Nanobody mutations at the surface of an FHA domain

The surface this nanobody covered was a stretch of strands and neighbouring loops on an FHA domain-containing protein from Gammaproteobacteria, mixing hydrophobic side chains with polar and charged ones. The structures were computed, and every effect reported here came from rating a predicted interface rather than from a measurement.

Target sequence: MAEGSLCPILELRCQGKVLGRYSLEPFHSLSIGRDPGNPIVVNDPAISRHHAEIFTLSTQRRDVVIKDLGSTNGTRVRGQRIERQILEIGDVIQLGSHELVLVRS

Starting nanobody, numbered sequentially rather than by an antibody scheme: QVQLAETGGGLVQPGGARTLSCAASESLRNFLVIGWYRQAPGKPRELVAEITSDGSTNYGDSLKGRFTISRDNAANTVNLQMNNLAPEDTALYYCNALWDGGIRVRYYWGQGTQVTVSS

This is the structural model for those sequences.
Amino acid sequence: MAEGSLCPILELRCQGKVLGRYSLEPFHSLSIGRDPGNPIVVNDPAISRHHAEIFTLSTQRRDVVIKDLGSTNGTRVRGQRIERQILEIGDVIQLGSHELVLVRS
Amino acid sequence: QVQLAETGGGLVQPGGARTLSCAASESLRNFLVIGWYRQAPGKPRELVAEITSDGSTNYGDSLKGRFTISRDNAANTVNLQMNNLAPEDTALYYCNALWDGGIRVRYYWGQGTQVTVSS
């Protein structure tokens, strides 16, 4: 099932280099943080161990949402501190010296 | 931990109707989306119906308007009314929810309830 089963893709970058790509699979969420148990590990001193989480609202609506998990320094999208935010393709999540970019929804 | 319990399955004659119910161990207010999926032997799991926290509904393409999802806040259940059942509707029906507990957002599945439509 390849063609009709598109998953959102998050791309982790640092200083212009792509460090990883993460697929938001159906019925899964992706947490972000310094803790090695996170699906998206960001090794950055500005980032909490359990910092934020990305998920979809439904498999058909494809609204990709990021939620801050009570992080110390907060989560920023387009320069604004957010608690919960629907992402658009091309949105950049600021993570210290790192960026996480929604490249497909 | 969120628990989802499905009831209402069983044997049904073609053309018959049945209501499935999904009881949640947590308030429906904390679910971002909750709904029904089904899986027949040898086939992939497919969406039957889902309802979001704002009341919006989505239905699987193959249902031909025969199924209706609704929320019963007093009973803390999400119900699936199935009408004009046919043998192709035979499947294990699962409840699935995206739950927002504040510090964690997670998907949960029920154990499933079997609906069997005799030919």
């Amino acid at each position: 099932m390849a063609e009709g089963s598109l998953c959102p893709i998050l791309e982790l970058r640092c200083q212009g280099k792509v460090l990883g790509r993460y697929s938001l699979e159906p019925f899964h969420s992706l947490s972000i943080g310094r803790d090695p148990g996170n699906p998206i590990v960001v090794n950055d001193p500005a980032i909490s161990r359990h910092h934020a989480e990305i998920f979809t609202l439904s498999t058909q609506r494809r609204d990709v949402v990021i939620k801050d998990l009570g992080s110390t320094n907060g989560t920023r999208v387009r320069g604004q501190r957010i608690e919960r935010q629907i992402l658009e393709i091309g949105d950049v999540i600021q993570l210290g010296s790192h960026e996480l970019v929604l490249v497909r929804s | 931990q969120v628990q989802l319990a499905e009831t209402g399955g069983g044997l049904v004659q073609p053309g018959g109707a049945r209501t499935l119910s999904c009881a949640a161990s947590e308030s429906l207010r904390n679910f971002l989306v909750i709904g029904w999926y089904r899986q027949a032997p040898g086939k992939p799991r497919e969406l039957v119906a889902e309802i979001t926290s704002d009341g919006s509904t989505n239905y699987g393409d193959s249902l031909k308007g025969r199924f209706t999802i609704s929320r019963d806040n007093a009973a803390n259940t999400v119900n699936l009314q199935m009408n004009n059942l046919a043998p192709e509707d035979t499947a294990l029906y699962y409840c699935n929810a995206l739950w927002d507990g504040g510090i964690r957002v997670r998907y949960y599945w029920g154990q499933g309830t079997q609906v069997t439509v005799s030919s």

At the start, binder Y37, N96, Y107 and W109 surrounded target F27, binder L32, L98 and V105 lay against target F55, and binder D100 formed salt bridges with target K67 and R84. Each candidate was made from, and compared with, the parent sequence, meaning the best design up to that point.

The first candidate changed Y to S at position 59 and Y to N at position 107, and the verdict was a badly impaired predicted binder. No reliable pose emerged. Binder Y107 in CDR3 had rested on target F27 and H28 and hydrogen bonded to T56, whereas binder Y59 only grazed target Q60. Losing the ring at 107 was the likelier cause, though this pair could not establish that.

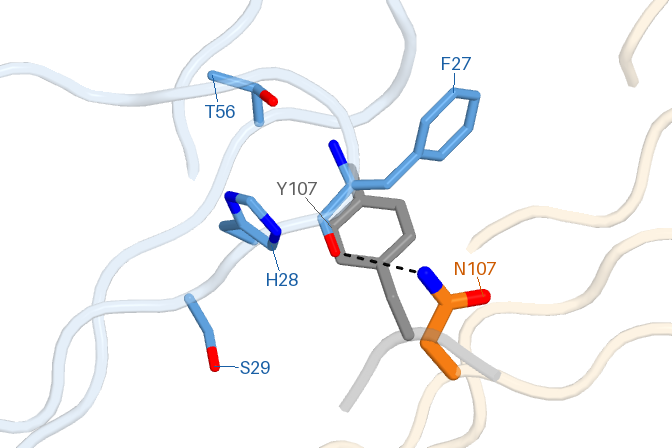
Y to N at position 107 near target F27, H28, S29 and T56, with the old side chain gray, the new one orange and target residues blue. Only one of the repeated predictions is pictured each time, with dashes for its possible hydrogen bonds; a bond that most other predictions lack is treated as absent in the text.

The candidate with L to E at position 98 was predicted to be much weaker than the parent sequence. This CDR3 leucine had sat against target F55, and with glutamate the model could not place the binder convincingly. Burying a carboxylate beside a nonpolar ring probably cost too much.

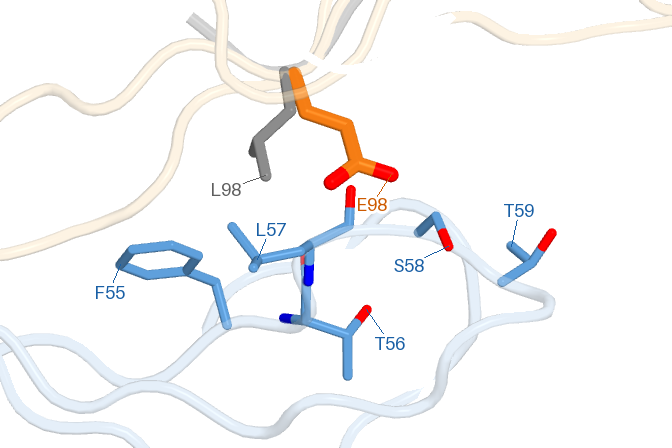
L to E at position 98, laid onto the earlier pose, near target F55, T56, L57, S58 and T59.

With I to R at position 103 and Y to F at position 107, predicted binding increased, and both mutations entered the parent sequence. Binder R103, like the isoleucine, only brushed target L69. Binder F107 stayed against target F27 and H28 but gave up the hydrogen bonding to T56. The hydroxyl seemed dispensable, but the contacts did not explain the gain.

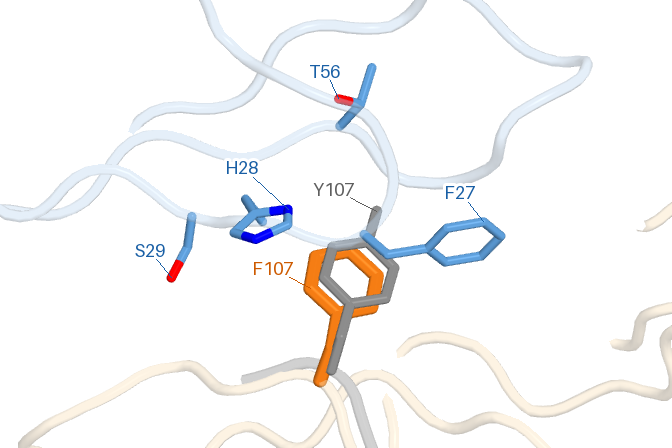
Y to F at position 107 near target F27, H28, S29 and T56.

Given R to Y at position 106, the model expected sharply diminished binding. The CDR3 arginine had formed a salt bridge with target E53, while tyrosine found no lasting contact. Binder R104 took up a bridge to E53, but binder V105 lost its backbone hydrogen bond to target S29, so the substitute pairing apparently did not compensate.

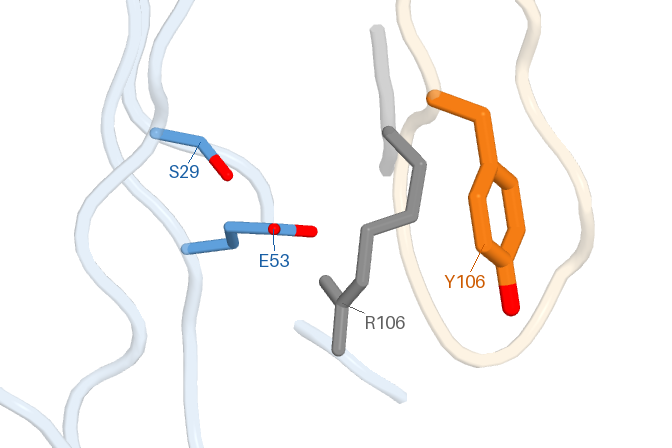
R to Y at position 106 near target S29 and E53.

Changing R to G at position 104 and F to W at position 107 was classed as reducing predicted affinity. The larger ring added target L57 to its contacts with F27 and H28, while binder N96 came off F27. Position 104 only skimmed target E53 and L69 with either residue. Ring bulk or a more flexible CDR3 could have been responsible.

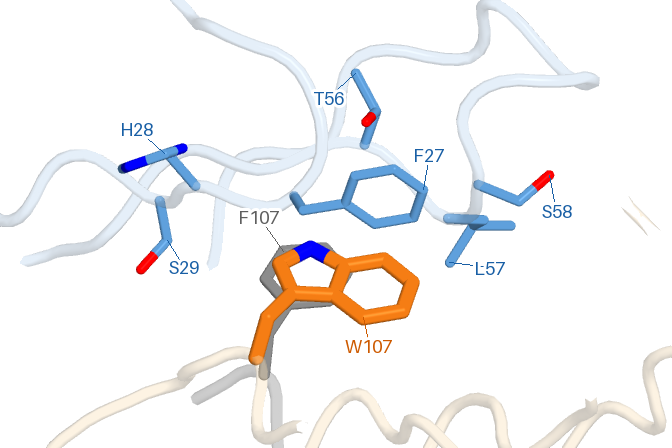
F to W at position 107 near target F27, H28, S29, T56, L57 and S58.

For I to M at position 34 with T to F at position 52, the prediction was an improved binder, which became the parent sequence. Position 34 in CDR1 had no stable target contact either way. In CDR2, threonine had hardly reached target R61, whereas phenylalanine lay against both L57 and R61. A ring suits leucine and the flat face of arginine, making it the plausible, though not isolated, contributor.

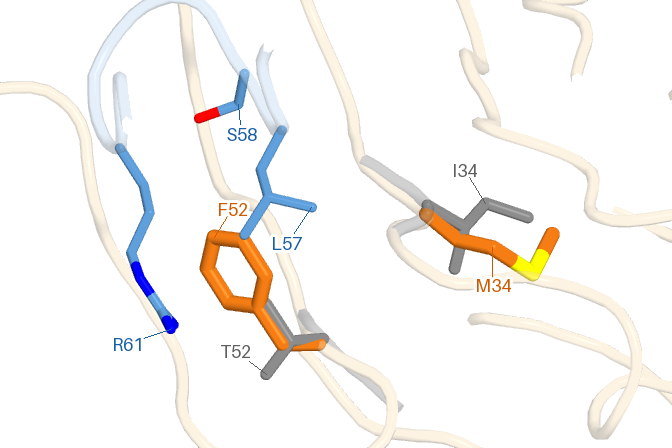
T to F at position 52 and I to M at position 34, with target L57, S58 and R61.

Built alone into the parent sequence, F to W at position 107 was predicted to be neither stronger nor weaker, and was not kept. Tryptophan again reached target L57, while binder N96 left target F27 and binder Y37 lost its hydrogen bond to target T59. This tolerance suggested that glycine at 104 had contributed to the earlier decline, although the background now differed.

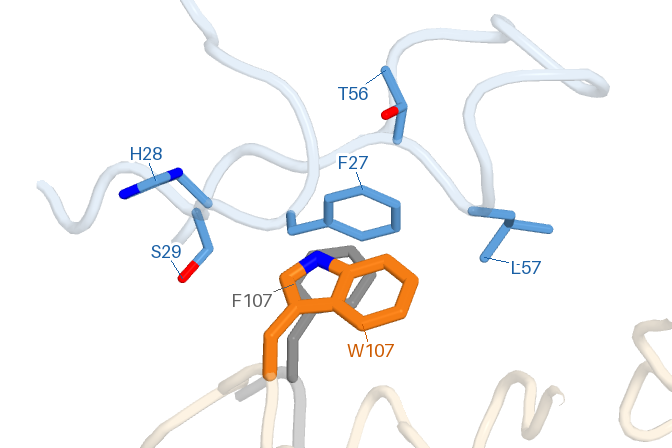
F to W at position 107 near target F27, H28, S29, T56 and L57.

With E to N at position 50 and N to Q at position 58, both in CDR2, predicted binding fell steeply. Binder E50 had hydrogen bonded to target S58, a bond the shorter, neutral asparagine did not make. Binder Q58 met target R61 and D63 where asparagine had met Q60, but the whole nanobody had shifted, pulling its L32 off target F55 and its L47 off target Q60.

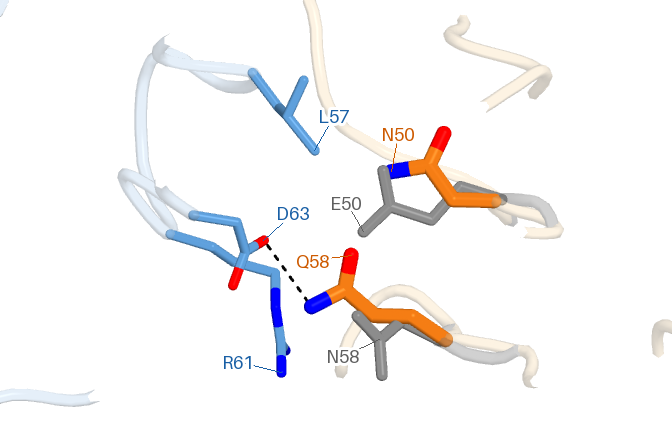
N to Q at position 58 and E to N at position 50 near target L57, R61 and D63, with the old binder laid onto the new pose.

Given N to L at position 96 and V to Y at position 105, much poorer binding was expected. Binder L96 still touched target F27. Binder Y105 stayed on target E53 and F55 and hydrogen bonded to K67, but lacked valine's backbone bonds to S29 and E53. The pose moved, and binder E50 left target S58 to sit near the like-charged D63. Tyrosine may have been too bulky to let the backbones meet.

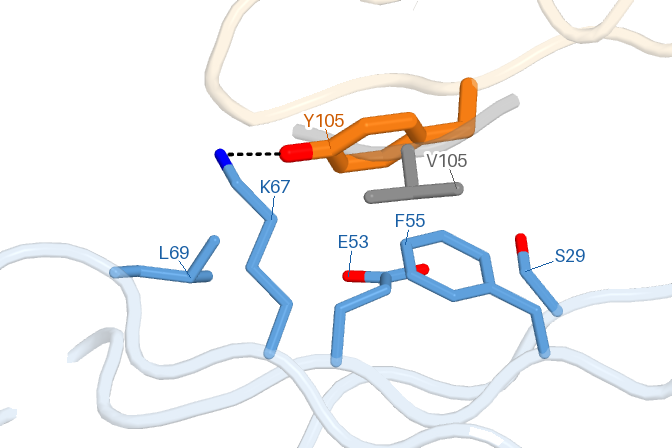
V to Y at position 105 near target S29, E53, F55, K67 and L69.

The mutation Y to D at position 59 came out as affinity-neutral in the prediction and was left behind. Both residues made only glancing contact with target Q60. That so different a side chain was tolerated pointed further toward position 107 as the problem in the first candidate.

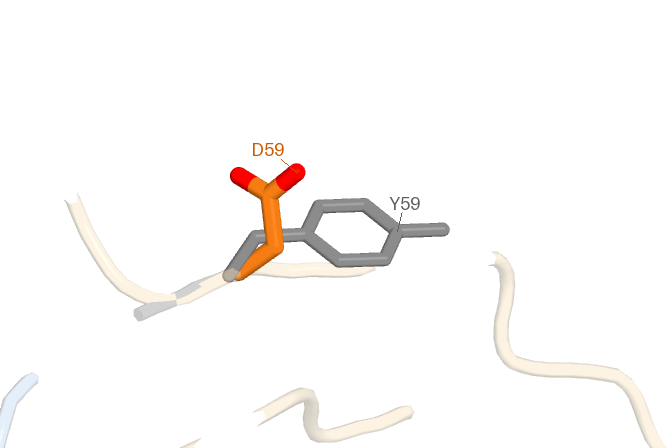
Y to D at position 59, with no target residue close enough to draw.

For S to D at position 53, the computed verdict was an improved binder, and it was carried forward. The CDR2 serine had no regular partner, whereas aspartate formed a salt bridge with target R84. Placing a negative charge within reach of that arginine likely explained the gain.

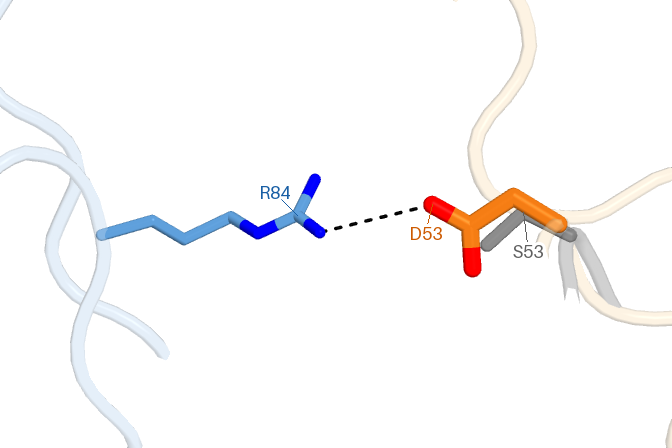
S to D at position 53 with target R84.

The candidate with N to S at position 30 and G to P at position 102 was modelled as about level with the parent sequence, which stayed in place. Position 30 in CDR1 remained clear of the target. Binder G102 had lightly touched target K67, D68 and L69, and proline grazed only L69. Binder D53 lost its bridge to target R84, and binder L32 replaced V33 against target L57, with no clear net cost.

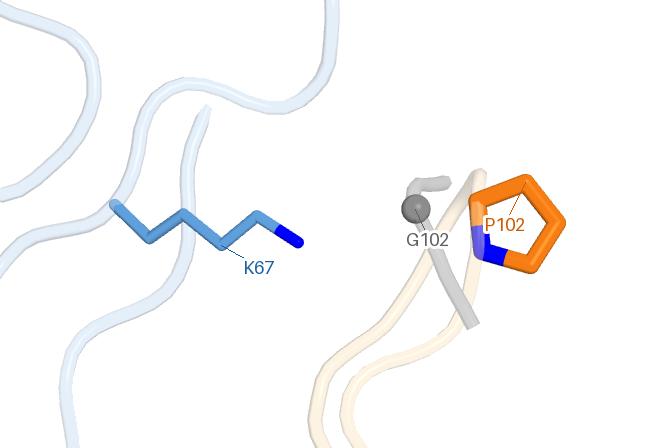
G to P at position 102 with target K67.

For N to S at position 30 alone, predicted binding showed no real change, and the mutation was not adopted. Neither side chain engaged the target. Around target K67, binder G102 gained a backbone hydrogen bond as binder V105 lost contact.

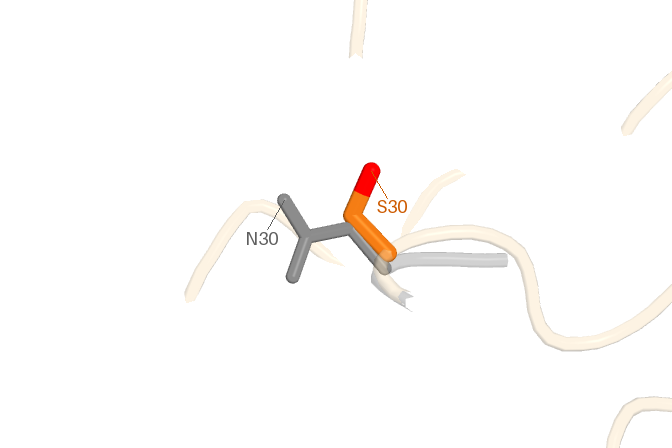
N to S at position 30, with no target residue close enough to draw.

Given F to T at position 52 and F to Y at position 107, both reversions, the model expected diminished binding. Binder Y107 recovered its hydrogen bonding to target T56, but binder T52 left target R61 and scarcely reached L57. Additional hydrogen bonds from CDR2 to target S58 and T59 did not rescue it. This fitted a preference for phenylalanine at one or both positions.

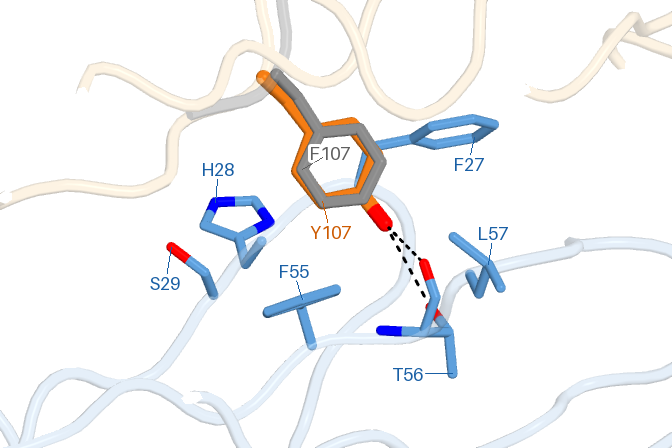
F to Y at position 107 near target F27, H28, S29, F55, T56 and L57.

Changing E to S at position 50 and N to I at position 96 was classed as strongly reducing predicted affinity. Binder I96 contacted target L57 as well as F27, but serine did not keep glutamate's hydrogen bond to target S58. The nanobody slid, again losing binder L32 on target F55 and binder L47 on target Q60.

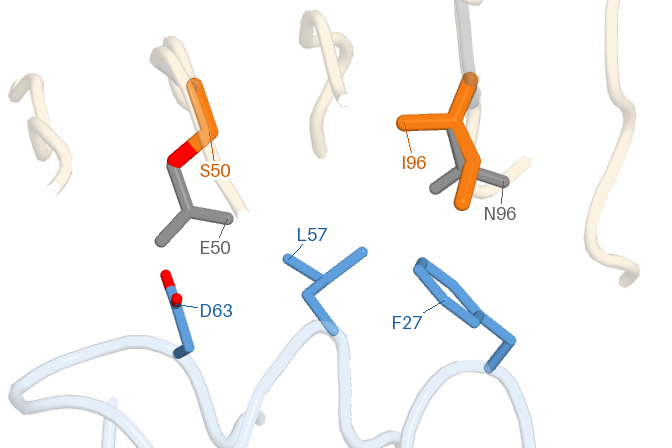
E to S at position 50 and N to I at position 96 near target F27, L57 and D63, with the old binder laid onto the new pose.

With V to F at position 33 and E to S at position 50, the verdict was a severely impaired predicted binder. Binder F33 in CDR1 contacted target L57 as valine had, while binder S50 had no persistent partner. The pose shifted with the same losses at target F55 and Q60. Every replacement of binder E50 had accompanied such a shift, suggesting an anchoring role, although it was never mutated alone.

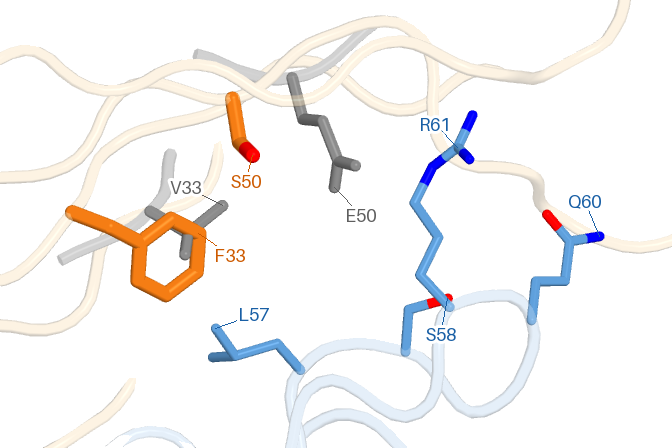
V to F at position 33 and E to S at position 50 near target L57, S58, Q60 and R61.

The candidate with N to G at position 58 and L to V at position 98 was predicted to be stronger than the parent sequence and replaced it. Glycine gave up faint contacts with target Q60 and R61, and valine, still nonpolar, touched target F55 and L57 more lightly than leucine. Binder L32 gained target L57 and R84, and binder Y37 settled against target T59, though the bridge from binder D53 to R84 disappeared. Smaller side chains may have let neighbours seat better, but neither mutation could be credited separately.

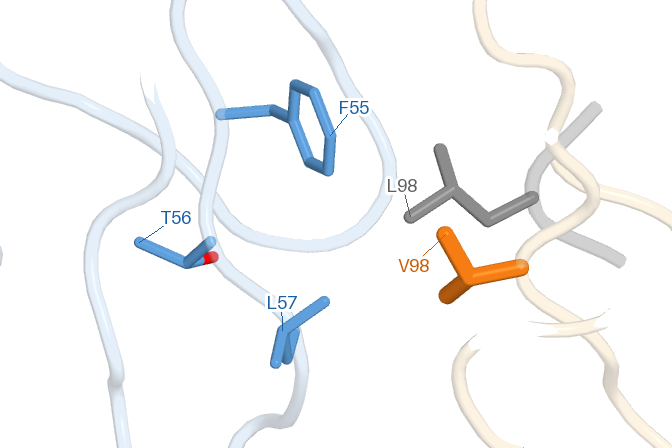
L to V at position 98 near target F55, T56 and L57.

That candidate was the best overall, with a confidently modelled interface and predicted binding far better than the start. It carried the new residues M34, F52, D53, G58, V98, R103 and F107.

Final sequence: QVQLAETGGGLVQPGGARTLSCAASESLRNFLVMGWYRQAPGKPRELVAEIFDDGSTGYGDSLKGRFTISRDNAANTVNLQMNNLAPEDTALYYCNAVWDGGRRVRFYWGQGTQVTVSS

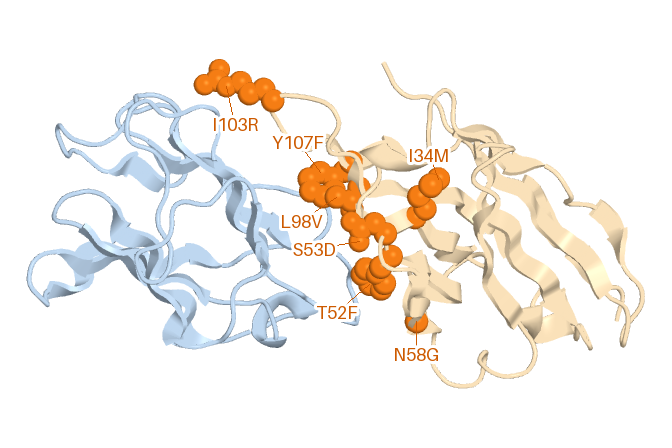
The final complex, with the target pale blue, the binder pale orange and side chains that differ from the start as orange spheres.

For this target, the predictions favored covering its F27, F55 and L57 with mostly nonpolar side chains. On the binder, that meant a ring at 107, with phenylalanine sufficient, supported by Y37 and W109, along with phenylalanine at 52 and aliphatic residues at 32, 33 and 98. Compact V105 went with backbone hydrogen bonding to target E53. They also favored complementary polar groups: binder E50 for target S58, R106 near target E53, and D100 for target K67 and R84. Aspartate at 53 helped when introduced, although its salt bridge did not persist, and binder positions 30 and 59 tolerated the single mutations tried.

The clearest things to avoid in the predictions were a negative charge at binder position 98 and tyrosine in place of R106. On evidence from paired mutations only, they also disfavored shortening E50, enlarging V105, replacing N96 with a hydrophobic residue, putting glycine at 104 and removing the ring at 107.